# A minibinder for NADH dehydrogenase [ubiquinone] 1 alpha subcomplex assembly factor 3

This site asks a binder to cover nonpolar side chains on a helix and nearby strands while accommodating the acidic and basic groups around them. The target is NADH dehydrogenase [ubiquinone] 1 alpha subcomplex assembly factor 3 from Hyphomicrobiales, possibly a single domain of it. The starting binder, 81 residues long, faces it with a β-sheet. Every structure and outcome here is a computed prediction, with no laboratory measurement behind it.

Target sequence: MAERPSTPFLPRQVPVGGYSERFFHFAGMSHDGSLLALPSGMSAWPVESFSALTTSDLAPVIAEARAFDLLILGTGRDPAHLPERMKVALRNAGIRFELMPTPAAASTYNILLGEGRPVAAALIAF

Starting binder: RDYDFADPSGKVLRYELDGQPAYAFVQFSDDGRRAYVTILFPRQLAIVHFDIDVSDLTEDELDSLVEGLVEDRWNRILRAR

Folding the sequences together gives this model.
Amino acid sequence: MAERPSTPFLPRQVPVGGYSERFFHFAGMSHDGSLLALPSGMSAWPVESFSALTTSDLAPVIAEARAFDLLILGTGRDPAHLPERMKVALRNAGIRFELMPTPAAASTYNILLGEGRPVAAALIAF
Amino acid sequence: RDYDFADPSGKVLRYELDGQPAYAFVQFSDDGRRAYVTILFPRQLAIVHFDIDVSDLTEDELDSLVEGLVEDRWNRILRAR
């Protein structure tokens, strides 16, 4: 079996309290680099940039597809498009997804989490 | 600094429409010519995106444009109910 996603920083989702150049701040911590906020918890996402994203990088998100209603994908500083094969992978997993710049993605995640909605976020640091 | 760290010109606009919250997250391109606007209606789980040429707009004109986009989308949501 391929390596599972890394051990989460926290075993539950929390709001992202802030983000600064490549750092995400949450629960009194600062994380350097991209971030996964999945129903199973907050964990590092080892993706350097949106352009470096591969379909296999979506595996941790797809593994939890049944636990959330919406994936919020933060694309970094600028809007970006997913290659068709990645859209197909998400669609085949039954995942509704929305792409937006990372700051908007973090804010959207926080608001929806606060509304009690089952949400996942995958946030590219920039 | 943790507040509005997307860039110096990024911003959040907040609205109340018939007692319901709505948000617009505005992010500017590096050259300042484009505004990337994400509008969120959290109670409706409705999200829409706009990529706007703002080269010839003042800040007040952009705010008015975004408000119009929010109101237009809200009206579309109401018609779908």

Each variant is built on the running best and compared with it. Target residues are marked as such, and all others belong to the binder.

## The sheet and the N-terminal loop

The first variant combines Q27H, S29N and L45S. Q27 rests on target P101 and P103, S29 grazes target D78, and L45 lies against target L112 and R117. Predicted binding is reduced. S45 keeps the backbone hydrogen bond to target R96 and bonds to target R117, but leaves target L112, while H27 trades target P103 for a bond to the target R77 backbone. Lost nonpolar packing may outweigh the polar gains.

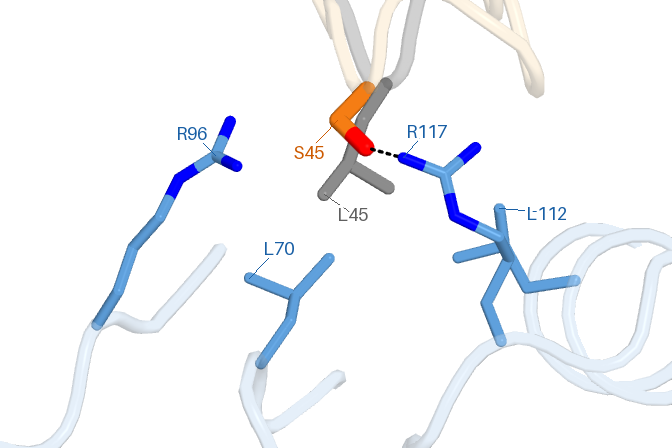
L45S beside target L70, R96, L112 and R117, with the old side chain gray, the new one orange and target residues blue. Dashes in these pictures mark polar contacts in a single prediction; the discussion ignores those that don't recur across predictions.

A6P and Y36W replace a loop alanine that brushes target Y19 and P103 and a strand tyrosine lying on target D78, P79 and P101. The pair is predicted to be advantageous and becomes the running best. W36 covers target D78 and P79, and H49 gains a hydrogen bond to the target L99 backbone. The broader ring may suit the target loop, or proline may stiffen the binder's own.

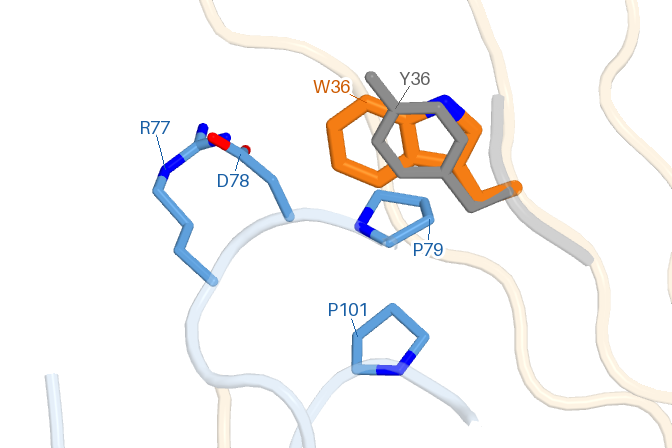
Y36W with target R77, D78, P79 and P101.

F5Y and F25W alter rings that touch target P103 and target A104, S107 and I111, respectively. Computed binding goes down sharply. Y5 has no steady partner, and W25 loses target I111. Tryptophan may be too bulky this close to the helix, though either replacement could be responsible.

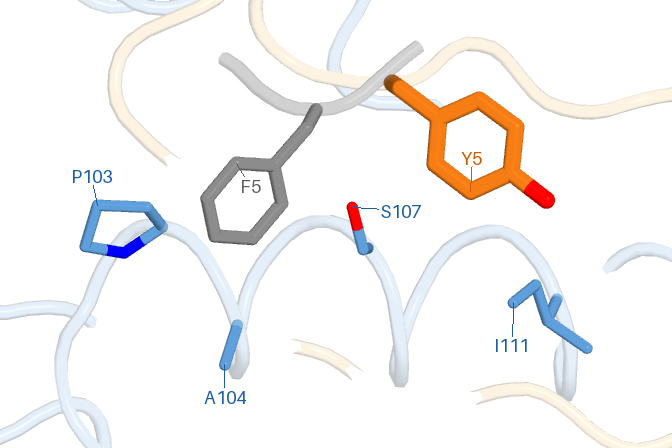
F5Y with target P103, A104, S107 and I111.

Y3A removes a ring with no lasting target contact, while Q27L replaces a glutamine that meets target P101 and P103 and hydrogen-bonds to the target A104 backbone. The combination is predicted to be tolerated but is not carried forward. L27 still covers the prolines, suggesting that the hydrogen bond is dispensable.

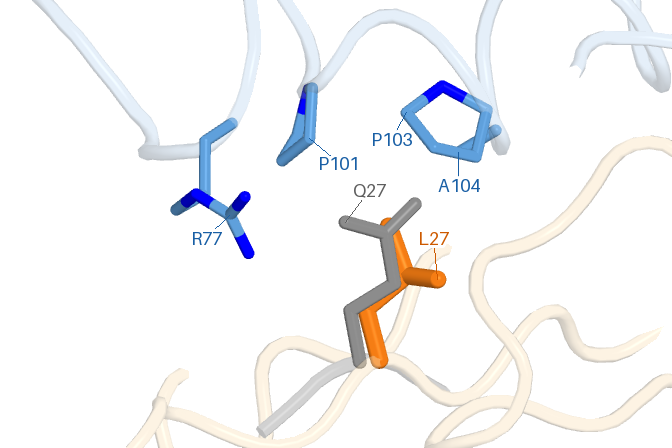
Q27L with target R77, P101, P103 and A104.

Next come D2N, P6D and H49N. D2 has no stable partner, P6 skims target P103 and S107, and H49 touches target M100 and hydrogen-bonds to target E98 and the target L99 backbone. This variant ranks lower. N49 retains only the backbone bond, and D6 loses touch with the target. The cost could lie in the shorter reach at 49 or in a looser loop without proline.

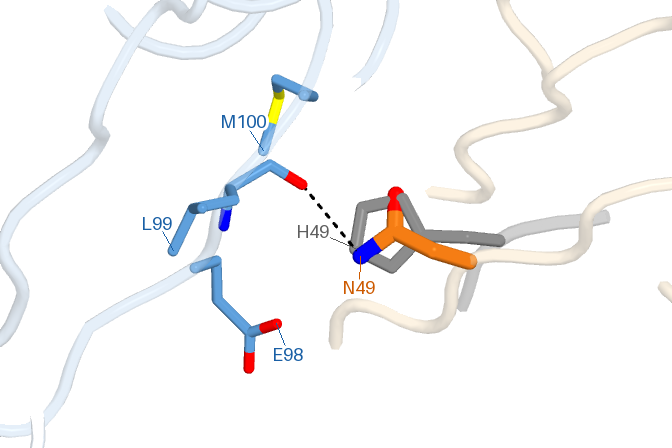
H49N with target E98, L99 and M100.

## Around the target helix

P6N replaces the same proline, together with Y23F and P42K. Y23 and P42 both lean on target I111, and the P42 backbone bonds to target R117. The set is predicted to be strongly deleterious. F23 keeps its contact and K42 forms a salt bridge with target E115, but R43 loses its own bridge to that glutamate and the bond from position 42 to target R117 disappears. Lysine may compete with R43 while loosening the turn.

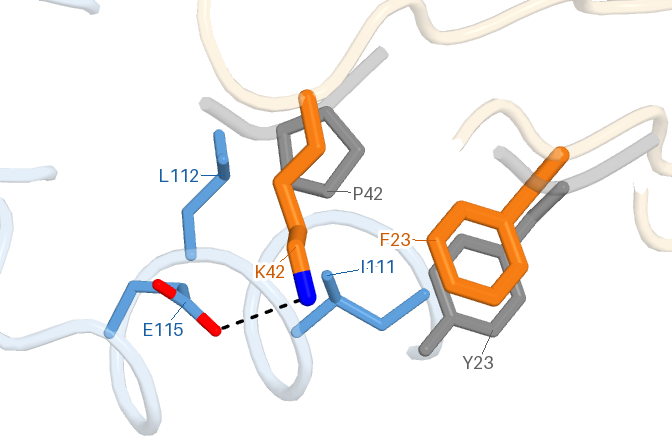
P42K and Y23F with target I111, L112 and E115.

F25L and D30E change the ring on target A104, S107 and I111 and the aspartate paired with target R77. Predicted binding is reduced. E30 preserves the salt bridge, whereas L25 shifts to target S107 and T108, and T38 leaves target M100. A flat ring may fit this stretch of helix better than a branched chain.

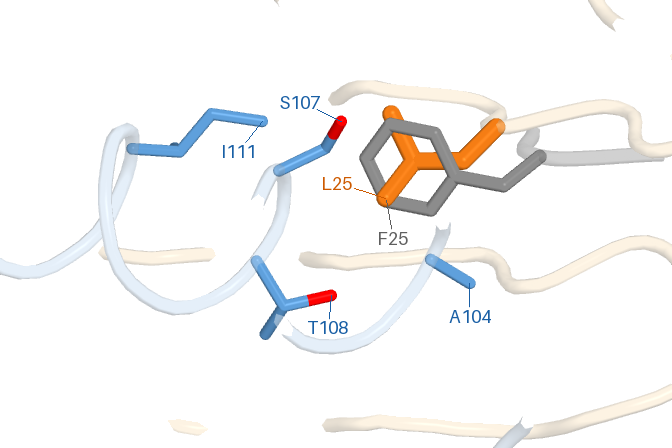
F25L with target A104, S107, T108 and I111.

P6N returns with L40P and L45M. P6 makes only glancing contacts, but L40 sits on target T108 and I111, and L45 on target L112 and R117. The variant ranks far lower. No reliable binding arrangement emerges, so new contacts cannot be read. Proline lacks the backbone NH needed for strand pairing, making L40P a plausible culprit.

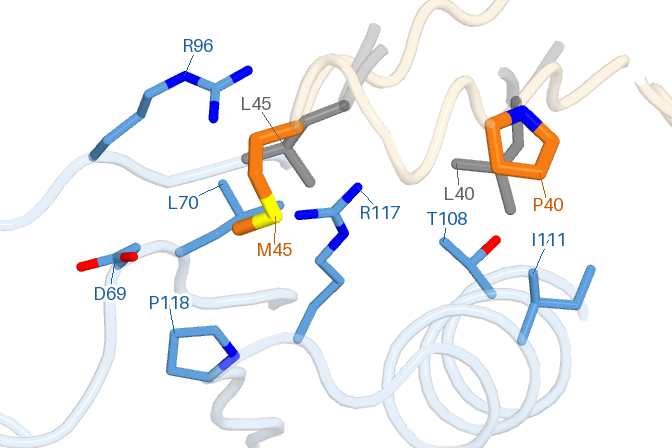
L45M and L40P with target L70, R96, T108, I111 and R117.

D2N, F28L and L65R involve residues largely outside the interface, with only F28 grazing target R77. Computed binding goes up, and all three enter the running best. None of the new side chains holds a target contact. Elsewhere, Q27 bonds to the target R77 backbone but leaves target P103, and P42 meets target E115. These shifts do not clearly explain the gain.

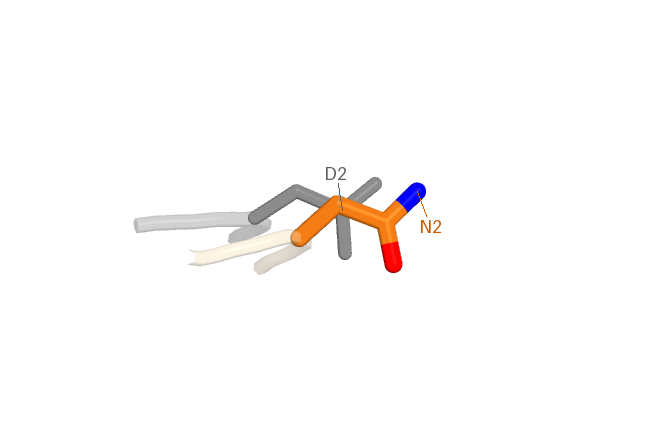
D2N, with no target residue close enough to be drawn.

T38L, L40S and R43D replace the threonine on target M100, the leucine on target T108, I111 and L112, and the arginine paired with target E115. Together they are predicted to be severely damaging. The model finds no convincing placement for the binder. Serine probably leaves the nonpolar patch uncovered, and aspartate would face a like charge.

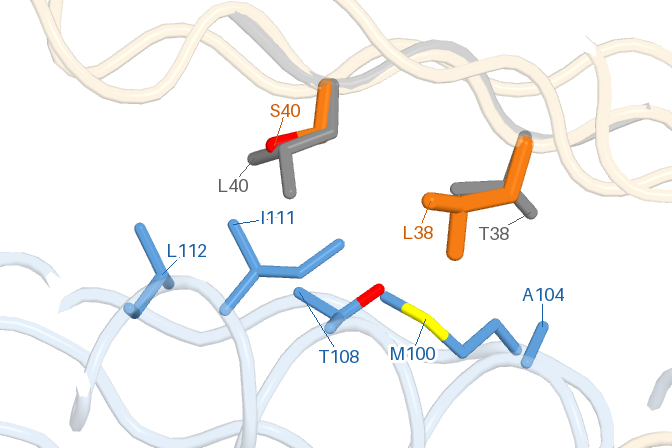
L40S and T38L laid onto the earlier design's pose, with target M100, T108, I111 and L112.

## The aromatic positions and the hairpin

P21A and W36A remove a proline that brushes target E115 and the ring covering target D78 and P79. Predicted binding is greatly reduced. A36 scarcely reaches target P79, A21 has no steady partner, and the R43 salt bridge is lost. The target loop seems to need a broad side chain, although losing P21 may also unsettle the opposite end of the site.

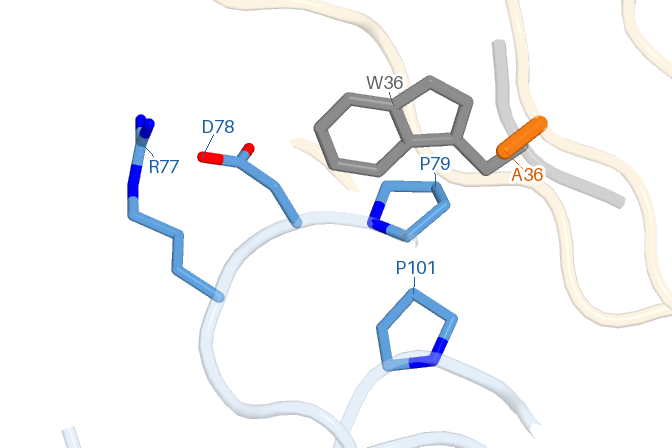
W36A with target R77, D78, P79 and P101.

Y3W changes a residue with no persistent contact, and F25H changes the ring now lying on target A104, S107, T108 and I111. The pair is predicted to be beneficial and joins the running best. H25 settles on target P103, A104 and S107, and Q27 regains target P103, while W3 remains unengaged. A compact polar ring may suit the small residues at the helix's start, though an indirect effect of W3 is possible.

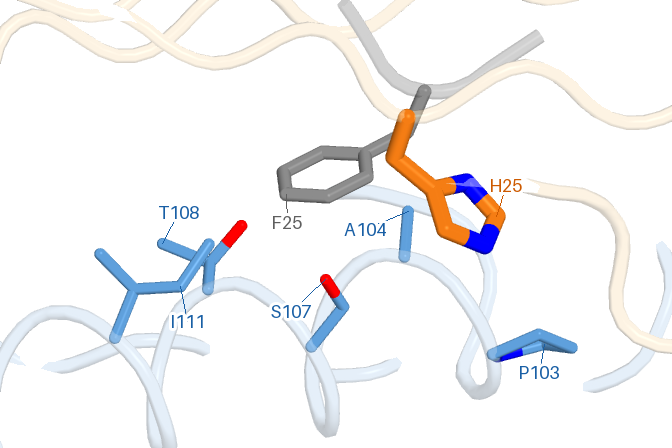
F25H with target P103, A104, S107, T108 and I111.

L40K and L45G replace the leucines that between them cover target L70, T108, I111, L112 and R117. Computed binding goes down steeply. The complex has no dependable pose. A charge on the nonpolar patch and a missing side chain beside it would each be expected to weaken packing.

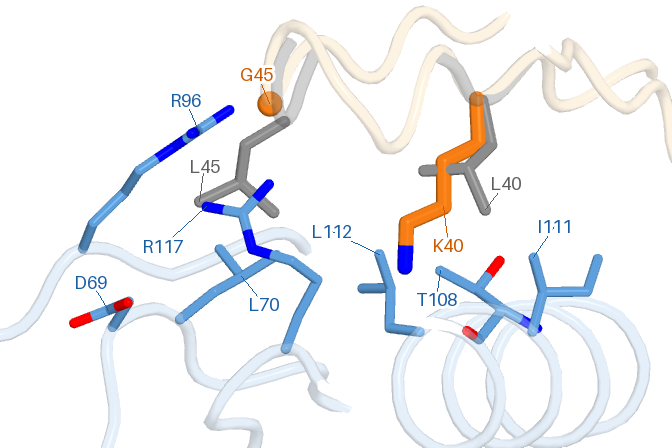
L40K and L45G laid onto the earlier design's pose, with target L70, T108, I111, L112 and R117.

Y23R, H25F and Q44E alter the tyrosine on target I111, the histidine on target P103, A104 and S107, and a glutamine grazing target R117. This variant ranks much lower. The binder shifts, R23 hardly reaches target I111, F25 misses target P103, and L40 leaves target L112. E44 forms no salt bridge. Poorer coverage of the helix is a likely cause.

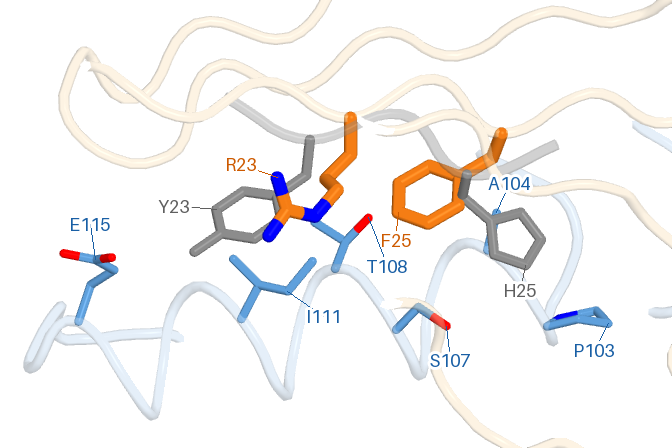
H25F and Y23R with target P103, A104, S107, I111 and E115.

## Across the target's strand and loops

T38Q and I47R lengthen the side chains resting on target M100 and E98, respectively. They are predicted to be highly deleterious. Q38 hydrogen-bonds to target T108 and R47 forms a salt bridge with target E98, yet the binder moves, pulling H25 off target P103 and L40 off target L112. The longer polar chains may displace the sheet at a cost their bonds cannot repay.

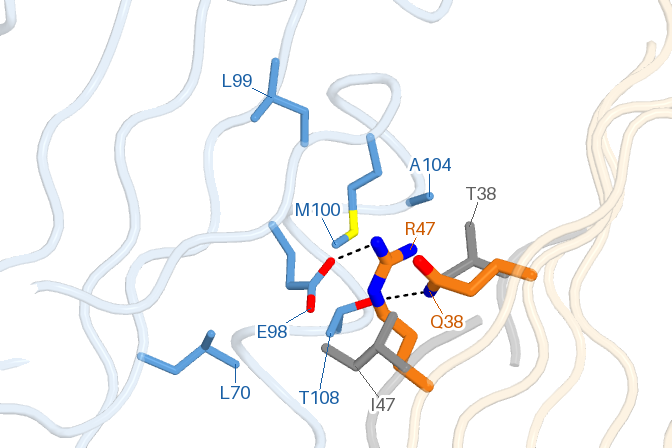
I47R and T38Q with target E98, M100 and T108.

S9T, R43M and I47L follow. S9 skims target Y19 and P103, R43 pairs with target E115 and bonds through its backbone to target R117, and I47 lies on target E98. Predicted binding is reduced. T9 and L47 keep similar contacts, but M43 only brushes its partners, and H49 loses its bond to target L99. Losing the charge pair is the simplest explanation.

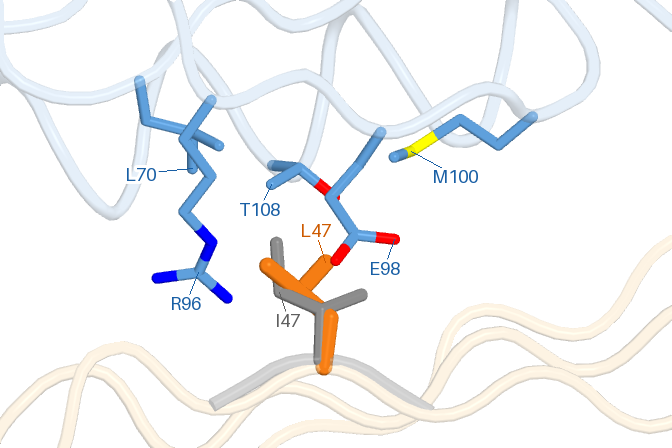
I47L with target L70, R96, E98 and M100.

H25F, Q27L and W36Y change the residues spanning target D78, P79, P101, P103, A104 and S107. Computed binding goes down. In a shifted pose, F25 and L27 both miss target P103, Y36 keeps only target P79, and D30 approaches the like-charged target D78. The result is consistent with a preference for H25 and W36, without separating them.

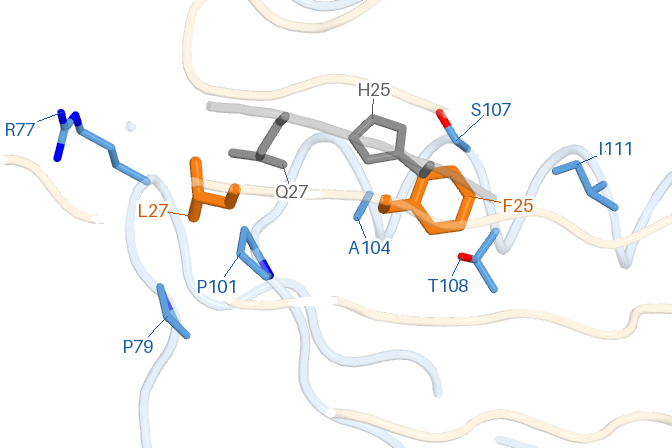
H25F and Q27L with target P101, A104, S107 and I111.

Q27L is paired with H49Q. Q27 rests on target P101 and P103, while H49 touches target M100 and bonds to the target L99 backbone. The pair is predicted to be neutral, so the running best stands. L27 keeps the proline contacts, and Q49 keeps the hydrogen bond while leaving target M100, suggesting some latitude at both positions.

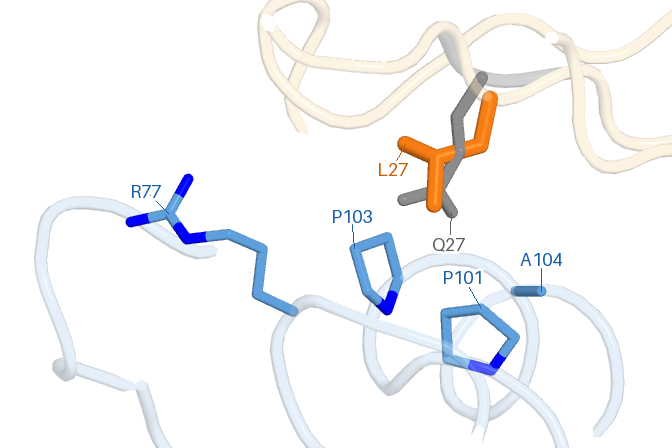
Q27L with target R77, P101, P103 and A104.

## The interface as a whole

The overall best carries D2N, Y3W, A6P, F25H, F28L, Y36W and L65R. It ranks far higher than the start, and its interface is predicted with confidence.

Final binder: RNWDFPDPSGKVLRYELDGQPAYAHVQLSDDGRRAWVTILFPRQLAIVHFDIDVSDLTEDELDSRVEGLVEDRWNRILRAR

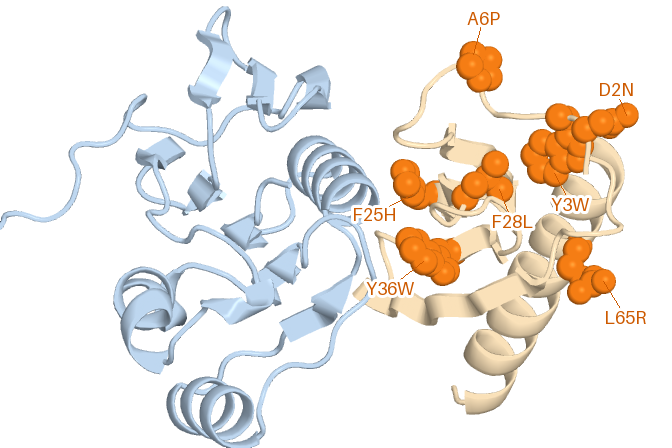
The final complex, with the target pale blue, the binder pale orange and side chains that differ from the start as orange spheres.

Because replacements came in groups, each preference is an inference. The predictions favor leucines at 40 and 45 over target L70, T108, I111 and L112, with an aromatic ring at 23 on target I111. They favor a compact histidine at 25 against target P103, A104 and S107, and a broad tryptophan at 36 over target D78 and P79. P42 and R43 suit the edge formed by target E115 and R117, and short β-branched residues at 38 and 47 suit target M100 and E98. Position 27 accepts glutamine or leucine, and 49 accepts histidine or glutamine.

The predictions argue against proline, charged or small polar residues at 40, shrinking 36 or 45, and removing the positive charge at 43. They also disfavor long polar chains at 38 and 47, where new bonds come at the expense of existing packing.